# Mutating a nanobody against the N-terminal region of an eIF-2B alpha subunit

The target was a *Sulfurihydrogenibium azorense* protein annotated as the N-terminal region of initiation factor eIF-2B alpha subunit 1.

Target sequence: MQIKTHLKIDNSLSGYPLSIEEGKTATVKLITDQRMVADEKGLIHGGFIFSAADYCAMITVNHPNVVLGSSEVKFLKPLKLGQNAIFQSQVLSQEGKKVMVKVVGYIEDTNGQFFEGMFKCYILDKHVLE

Starting nanobody sequence: QVQLQESGGGLVQAGGSLRLSCAASGRTDNLFAMGWFRQAPGKEREFVATVFWNNGYPVYADFVKGRFTLSRDNAKNMVYLQMNSLKPEDTAVYYCGAKDILRSADPDDFAHYWGQGTQVTVSS

Backbone model:
């Protein structure tokens, strides 16, 4: 499936797409590295976790003019340097240009769910900066 | 509202194989993940393998990669765990677990629904 949005994203910071079924589901893998660490104990900053989850939601909608309007998220467990995360999305509903996407995140080698989010996405008529 | 039924456990010699099955029934239209967990005596329940229902993407614990294979049959609402090269440390009760996309996560639960478990015993 061809990605049509967020084409300038740095996959090393916001995750690698593993699979996409446009308008339905996507899978993104976040590989942690030193740039994402928040403290000396190796805690991964939640901003990078959110970035990968949002990227997962954006490529699920996969429209050139998609934007995130709002989200509600839960950080359920910490992610540490050296762990990898898998984000899985599912479209829950679409009402015109509004697409509701649920994203869940798992720590790969433990299957510990550490993230859950609801992403309200909007498909605009033109790029948001225009 | 969802029932999970495991089968396929038993006694096997080290180096042997077993295939576990889990059938989901009831209100299954909102399941998004289904998989296997295990619990040895005196230890906490641990993740083994899970598959995402919509696209079949599998996730494995490191300690079972290369030995265990997870597969699914969506038409029958089944997941299977093929366990090869079994070791005595694989001895545990194996539980099928499933998650519902509409239910919120609980930090202390790996699944919203659980089976009753099936015993796997690997003898030397």
């Amino acid at each position: 499936m061809q990605i049509k949005t967020h084409l300038k994203i740095d996959n090393s910071l916001s995750g690698y797409p593993l699979s996409i079924e446009e308008g339905k589901t996507a899978t993104v893998k976040l590989i942690t590295d030193q740039r994402m660490v928040a403290d000396e104990k190796g805690l991964i900053h939640g901003g990078f976790i959110f970035s990968a989850a949002d990227y997962c939601a954006m490529i699920t909608v996969n429209h050139p003019n998609v934007v995130l309007g709002s989200s509600e998220v839960k950080f359920l467990k910490p992610l540490k340097l050296g762990q990898n995360a898998i984000f899985q999305s599912q479209v829950l509903s679409q009402e015109g240009k509004k697409v509701m996407v649920k994203v869940v995140g798992y720590i790969e080698d433990t299957n510990g769910q550490f993230f859950e989010g609801m992403f309200k996405c909007y498909i605009l008529d033109k790029h948001v900066l225009e | 509202q969802v029932q999970l039924q495991e089968s396929g456990g038993g006694l096997v010699q080290a180096g042997g194989s077993l295939r576990l099955s889990c059938a989901a029934s009831g209100r299954t239209d909102n399941l998004f993940a289904m998989g296997w967990f295990r619990q040895a005596p005196g230890k906490e329940r641990e993740f083994v393998a899970t598959v995402f229902w919509n696209n079949g993407y599998p996730v494995y614990a490191d300690f079972v990669k290369g030995r265990f294979t997870l597969s699914r049959d969506n038409a029958k609402n089944m997941v299977y765990l093929q366990m090869n090269s079994l070791k005595p440390e694989d001895t545990a009760v194996y539980y099928c677990g499933a998650k519902d996309i509409l239910r919120s996560a609980d930090p202390d639960d790996f699944a919203h629904y659980w089976g009753q478990g099936t015993q796997v015993t690997v003898s030397s």

The site consisted mainly of strands, with adjoining loops. At the outset, CDR1 and CDR2 of the binder covered target L18, T25, T27, I86 and Y106, CDR3 reached target Q90, K102, Q113 and E116, and the framework met the target loop around D109. Residues are numbered sequentially along each chain, without an antibody numbering scheme.

All structures and binding effects described here were computed and would need to be confirmed by experiment. Each step was compared with the parent sequence, meaning the best design up to that point.

## Step 1: N to L at position 54 and D to S at position 109

Binder N54, in CDR2, rested against target T25, while binder D109, in CDR3, made no lasting contact. As a result of these mutations, predicted affinity increased greatly, and the variant became the parent sequence.

L54 extended its reach to target Q90, and binder I101 and L102 gained contact with target L92. S109 remained uninvolved. Leucine plausibly covered the nonpolar parts of T25 and Q90 better, although removal of the negative charge may also have contributed.

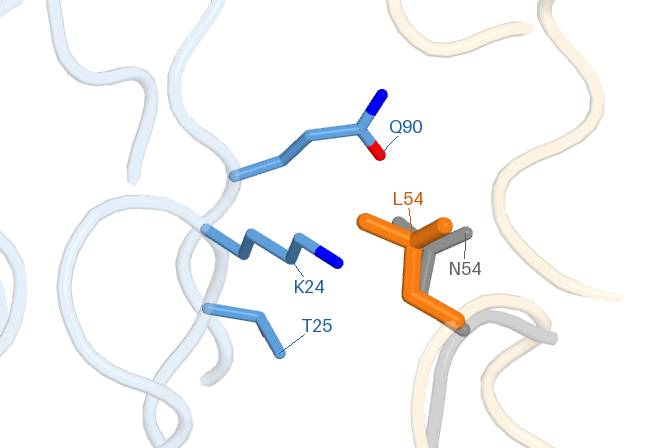
N to L at binder position 54 beside target K24, T25 and Q90, with the old side chain gray, the new one orange and target residues blue. The close-ups each come from a single predicted structure, whose polar contacts are dashed; the text goes by what most predictions agree on, which may be fewer bonds.

## Step 2: R to N at position 103

Binder R103, in CDR3, formed a backbone hydrogen bond with target K102. Relative to the parent sequence, the mutation made the modelled interaction much weaker.

N103 only grazed target K102 and E116, and binder L102 left target L92. Since the lost bond involved the backbone, the substitution probably acted through the shape of the loop.

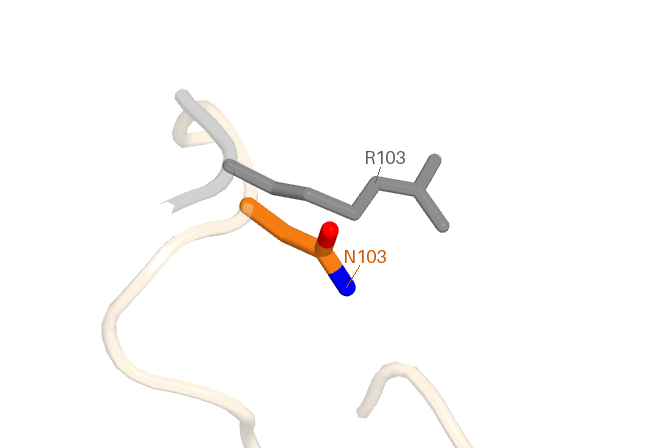
R to N at binder position 103, with no target residue near enough to be drawn.

## Step 3: S to K at position 104 and F to Y at position 110

In CDR3, S104 lay at the fringe of target K74, K102 and E116, and F110 leaned on target N111. With both mutations, affinity was expected to stay about the same, so the parent sequence was retained.

K104 brought a positive charge close to target K74, and Y110 only brushed target T110 and N111. Their effects may have been small or may have cancelled.

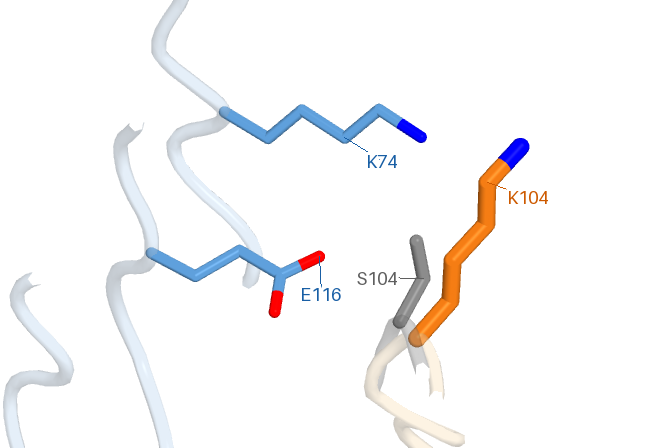
S to K at binder position 104, with target K74 and E116.

## Step 4: F to H at position 52 and L to Q at position 54

In CDR2, F52 lay against target Q88 and Y106, and L54 against target T25 and Q90. Following these mutations, computed affinity decreased.

The binder shifted, with H52 hydrogen bonding to the backbone of target N111 and Q54 to target T27. Binder F32 lost target Q88 and Q90. The new polar bonds apparently did not repay the lost hydrophobic packing, though neither mutation was tested alone.

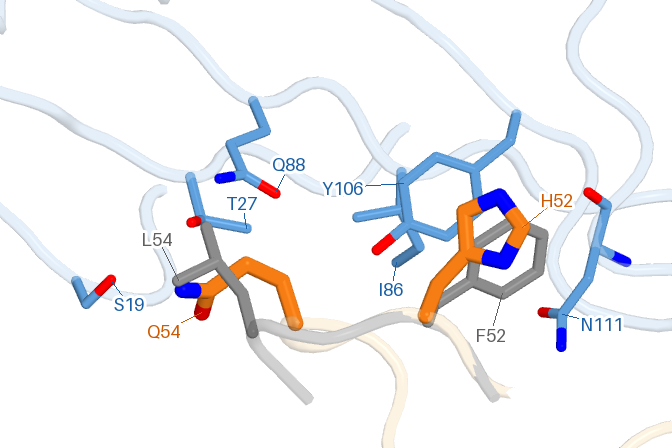
F to H at binder position 52 and L to Q at position 54, with the old binder overlaid on the new pose, near target T27, Q88, Y106 and N111.

## Step 5: N to Y at position 55

Binder N55, in CDR2, hydrogen bonded to target S19, T27 and Q88. Compared with the parent sequence, the mutant was predicted to interact more weakly.

Y55 lay against target S19 and T27 and formed a backbone hydrogen bond with target Y106, but the pose moved and binder F32 lost target Q88, Q90 and Y106. A bulky ring probably could not replace a compact amide that both donates and accepts hydrogen bonds.

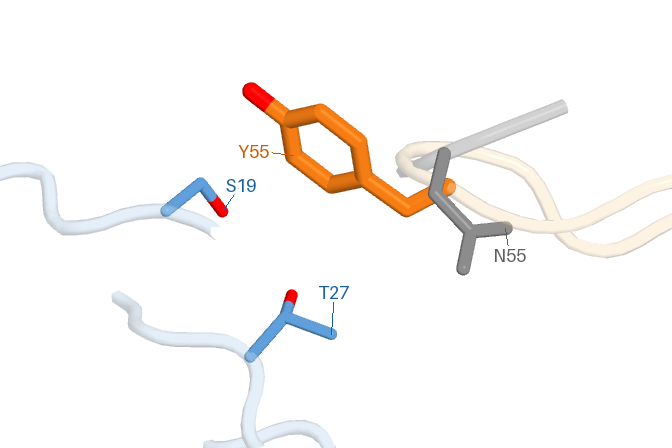
N to Y at binder position 55, with the old binder overlaid on the new pose, beside target S19 and T27.

## Step 6: Y to D at position 57 and S to D at position 104

Binder Y57, in CDR2, covered target L18 and T27, whereas S104 was peripheral. With aspartate at both positions, affinity for the target was expected to fall.

D57 abandoned its patch and the binder moved. D104 formed a salt bridge with target K102 but also approached the like-charged target E116. Loss of the ring, charge repulsion or both could have outweighed the bridge.

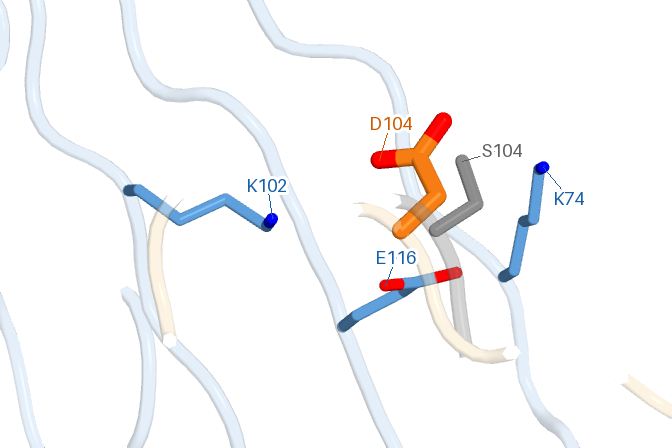
S to D at binder position 104, with target K74, K102 and E116.

## Step 7: Y to V at position 57

The tyrosine over target L18 and T27 was next replaced on its own. As a result, predicted affinity declined.

V57 made only glancing contact with target S19 and T27, and binder N55 lost its bond to S19. Valine, though hydrophobic, was probably too short to reach target L18.

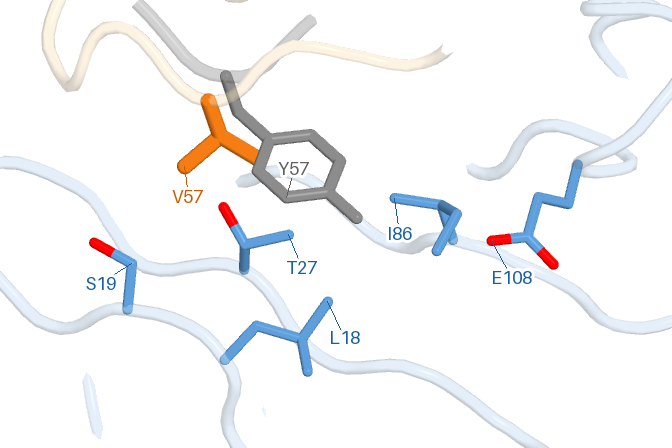
Y to V at binder position 57, with target L18, S19, T27 and I86.

## Step 8: N to I at position 55 and R to T at position 103

Binder N55 bonded to target S19, T27 and Q88, and the R103 backbone to target K102. Relative to the parent sequence, this pair made the computed interaction far weaker.

In a displaced pose, I55 lay against target Y106 and E108, and T103 scarcely reached target K102. Both loops had lost polar anchors, which probably explained the size of the decline.

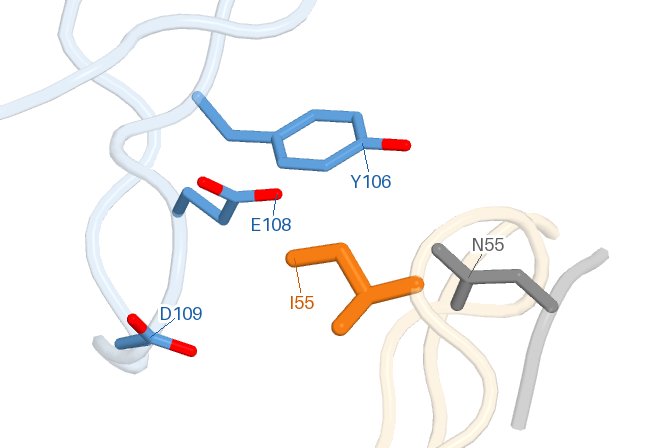
N to I at binder position 55, with the old binder overlaid on the new pose, near target Y106, E108 and D109.

## Step 9: S to V at position 104

Binder S104 had only marginal contact with target K74, K102 and E116. With valine in its place, affinity was expected to decrease.

V104 was similarly marginal. Binder P107 gained a backbone hydrogen bond with target K77, but R103 lost its bond to target K102 and L102 left target L92. The branched side chain may have distorted the neighbouring backbone.

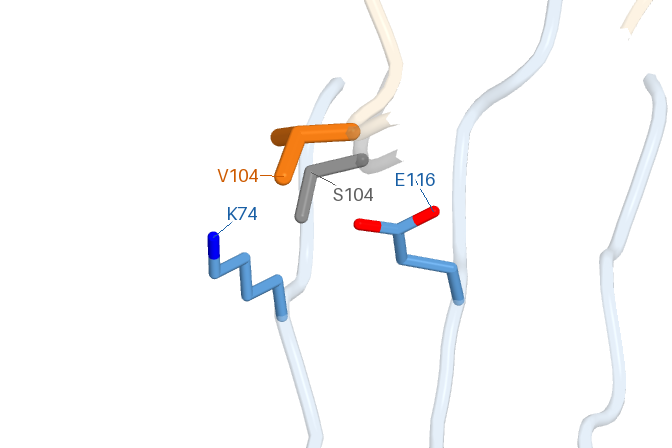
S to V at binder position 104, with target K74 and E116.

## Step 10: L to P at position 54 and P to Y at position 107

Binder L54 contacted target T25 and Q90, while P107, in CDR3, skimmed target K77. As a consequence of the two mutations, modelled affinity dropped.

P54 kept target T25 but not Q90, and Y107 made little contact with target L76 and K77. Shorter reach at position 54 was one possible cause, and altered backbone flexibility in either loop was another.

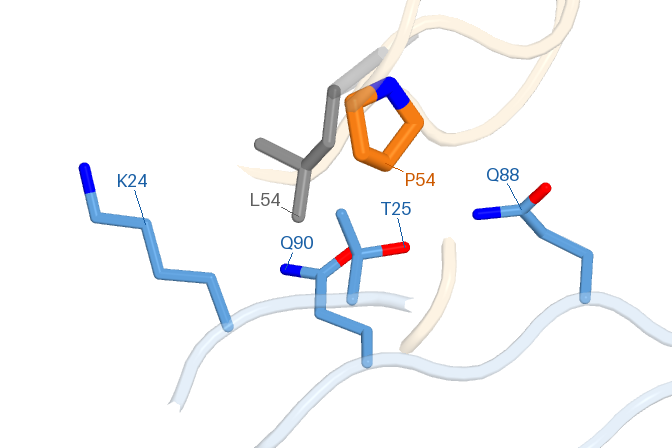
L to P at binder position 54, with target K24, T25, Q88 and Q90.

## Step 11: N to R at position 55

The asparagine linking the binder to target S19, T27 and Q88 was exchanged for a long, charged residue. Against the parent sequence, the predicted interaction was weaker.

R55 lay on target Y106 and bonded to the backbone of target T110. As with tyrosine, the pose changed and binder F32 lost target Q88, Q90 and Y106, suggesting that N55 helped to set the orientation of the whole binder.

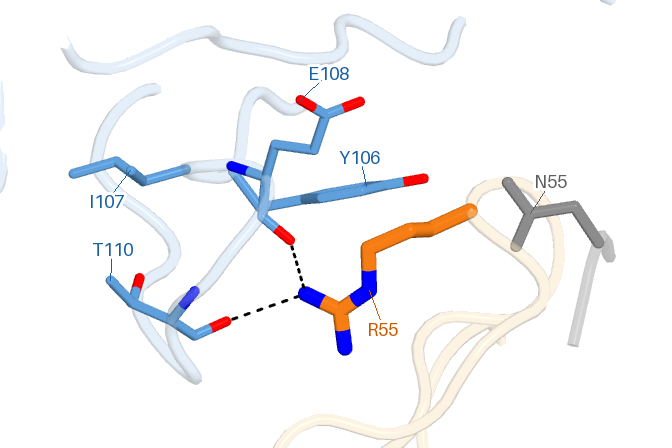
N to R at binder position 55, with the old binder overlaid on the new pose, near target Y106, E108 and T110.

## Step 12: F to L at position 52 and Y to T at position 57

Binder F52 met target Q88 and Y106, and Y57 met target L18 and T27. With these mutations, affinity was expected to diminish.

The binder slid, leaving L52 against target Y106 and N111 and T57 almost without contact. The smaller side chains probably covered too little of the strand surface, but their separate effects were unresolved.

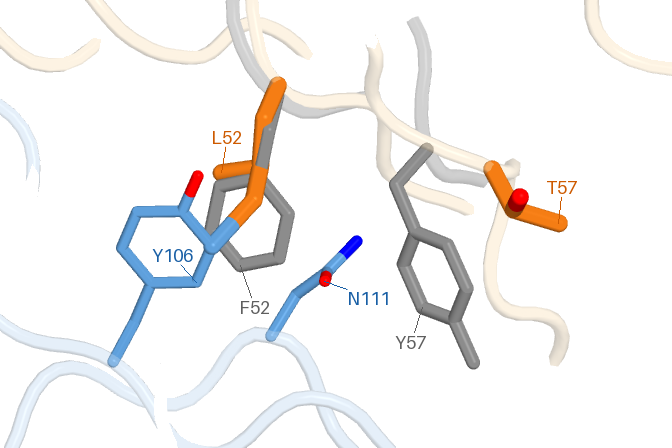
F to L at binder position 52 and Y to T at position 57, with the old binder overlaid on the new pose, near target Y106 and N111.

## Step 13: L to N at position 54 and K to R at position 99

Binder L54 spanned target T25 and Q90, while K99, in CDR3, lay against target Y106 and hydrogen bonded to target Q113. As a result of the mutations, computed affinity decreased.

N54 retained only target T25, and binder F32 also lost target Q90. R99 stayed on target Y106 but bonded to target N111 instead of Q113. Either the uncovering of Q90 or the redirected bond could have been responsible.

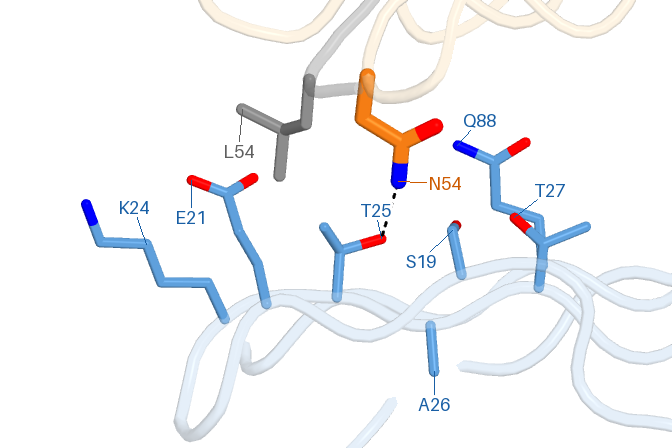
L to N at binder position 54, with target T25, T27 and Q88 among the surrounding residues.

## Step 14: L to N at position 54 and R to E at position 103

Binder L54, on target T25 and Q90, was again reverted, now together with a charge reversal at R103, whose backbone bonded to target K102. Relative to the parent sequence, the modelled interaction was weaker.

N54 hardly met target T25, while E103 preserved the backbone bond, which therefore did not require arginine. The decline was consistent with a preference for leucine at position 54, without isolating it.

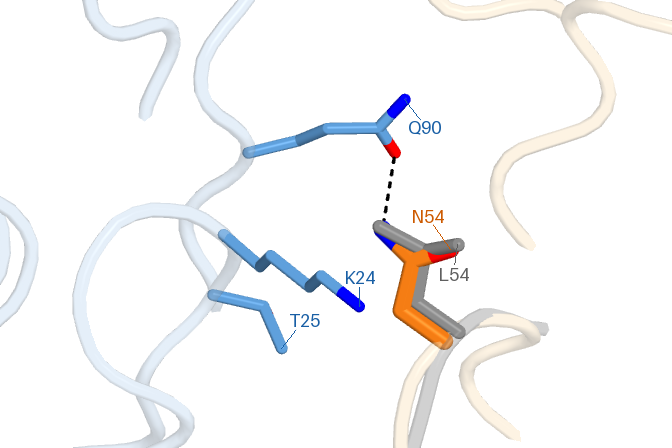
L to N at binder position 54, with target K24, T25 and Q90.

## Step 15: Y to F at position 57

Binder Y57 lay across target L18 and T27, and this mutation removed only its hydroxyl group. Affinity was expected to increase greatly, and the variant became the parent sequence.

F57 kept both contacts. Framework D62 gained packing and a backbone hydrogen bond with target D109, while binder T50 and N55 lost bonds to target N111 and S19, respectively. These exchanges did not explain so large a gain. Phenylalanine may have preserved the reach that valine lacked while avoiding the cost of partly burying a hydroxyl.

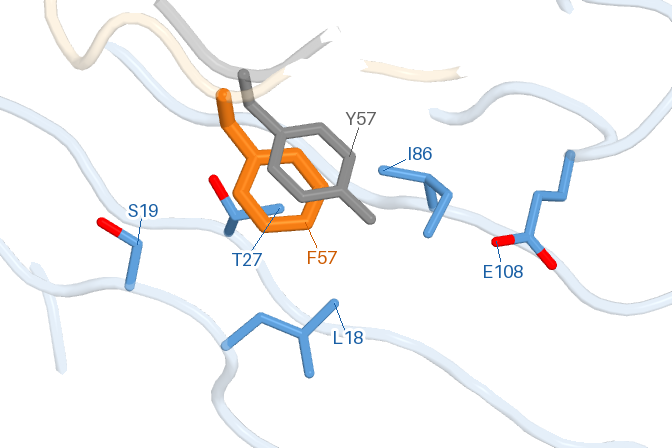
Y to F at binder position 57, with target L18, S19, T27 and I86.

## Step 16: K to Q at position 99 and F to Y at position 110

Binder K99 contacted target Y106 and bonded to target Q113, and F110 rested on target N111. As a result of these mutations, predicted affinity increased, and both were carried forward.

Q99 hydrogen bonded to target Y106 as well as Q113. Y110 added contact with target G112 and a backbone bond with Q113, and binder P107 settled against target L76 and K77. CDR3 appeared to fit more closely. Because Y110 had accompanied no gain in step 3, it may have depended on its neighbours, and neither mutation could be credited alone.

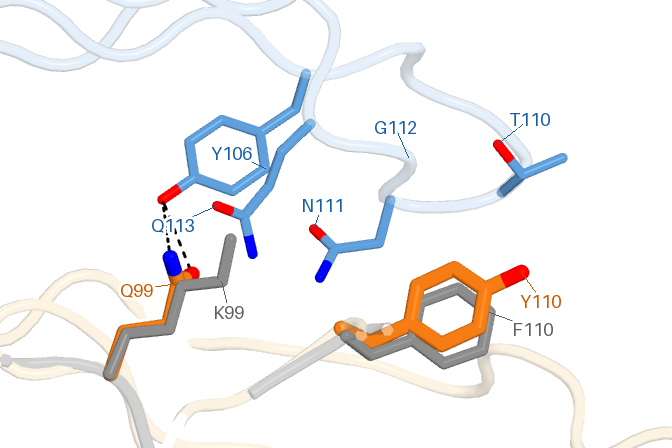
K to Q at binder position 99 and F to Y at position 110, with target Y106, N111, G112 and Q113.

## The final design and the preferences of the site

The best design combined the mutations of steps 1, 15 and 16, giving L54, F57, Q99, S109 and Y110. It was predicted to bind far more strongly than the starting nanobody, with a confidently modelled interface.

Final nanobody sequence: QVQLQESGGGLVQAGGSLRLSCAASGRTDNLFAMGWFRQAPGKEREFVATVFWLNGFPVYADFVKGRFTLSRDNAKNMVYLQMNSLKPEDTAVYYCGAQDILRSADPDSYAHYWGQGTQVTVSS

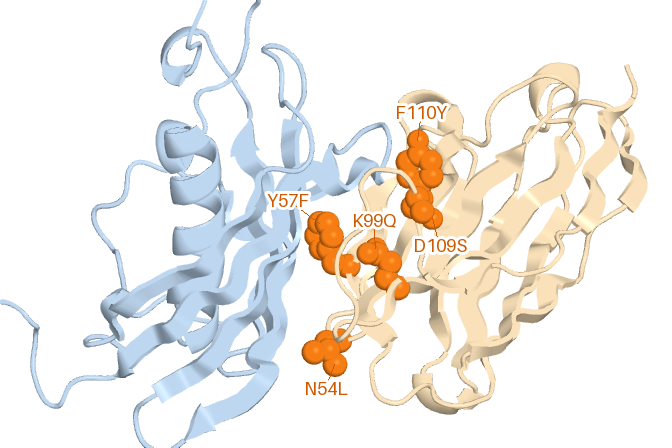
The final complex, with the target pale blue, the binder pale orange and the side chains that differ from the start as orange spheres.

The predictions favored hydrophobic coverage of the target strands: binder F32 and F52 around target Q88 and Y106, L54 over target T25 and Q90, and an aromatic ring without a hydroxyl at position 57 over target L18 and T27. Among these, the small amide of N55 suited target S19, T27 and Q88. In CDR3, they favored I101 against target Q90, L92 and K102, the pairing of Q99 and Y110 near target Q113, and a loop shape that allowed backbone bonds to target K77, K102 and E116, with R103 and S104 retained.

The predictions argued against shortening position 57, placing larger or hydrophobic residues at position 55, and putting asparagine at position 103 or valine at position 104. Smaller or more polar residues at positions 52 and 54 also fared poorly, though only in paired mutations. Above all, they disfavored new contacts that came at the price of a shifted pose, which in every case pulled binder F32 away from target Q88 and Q90.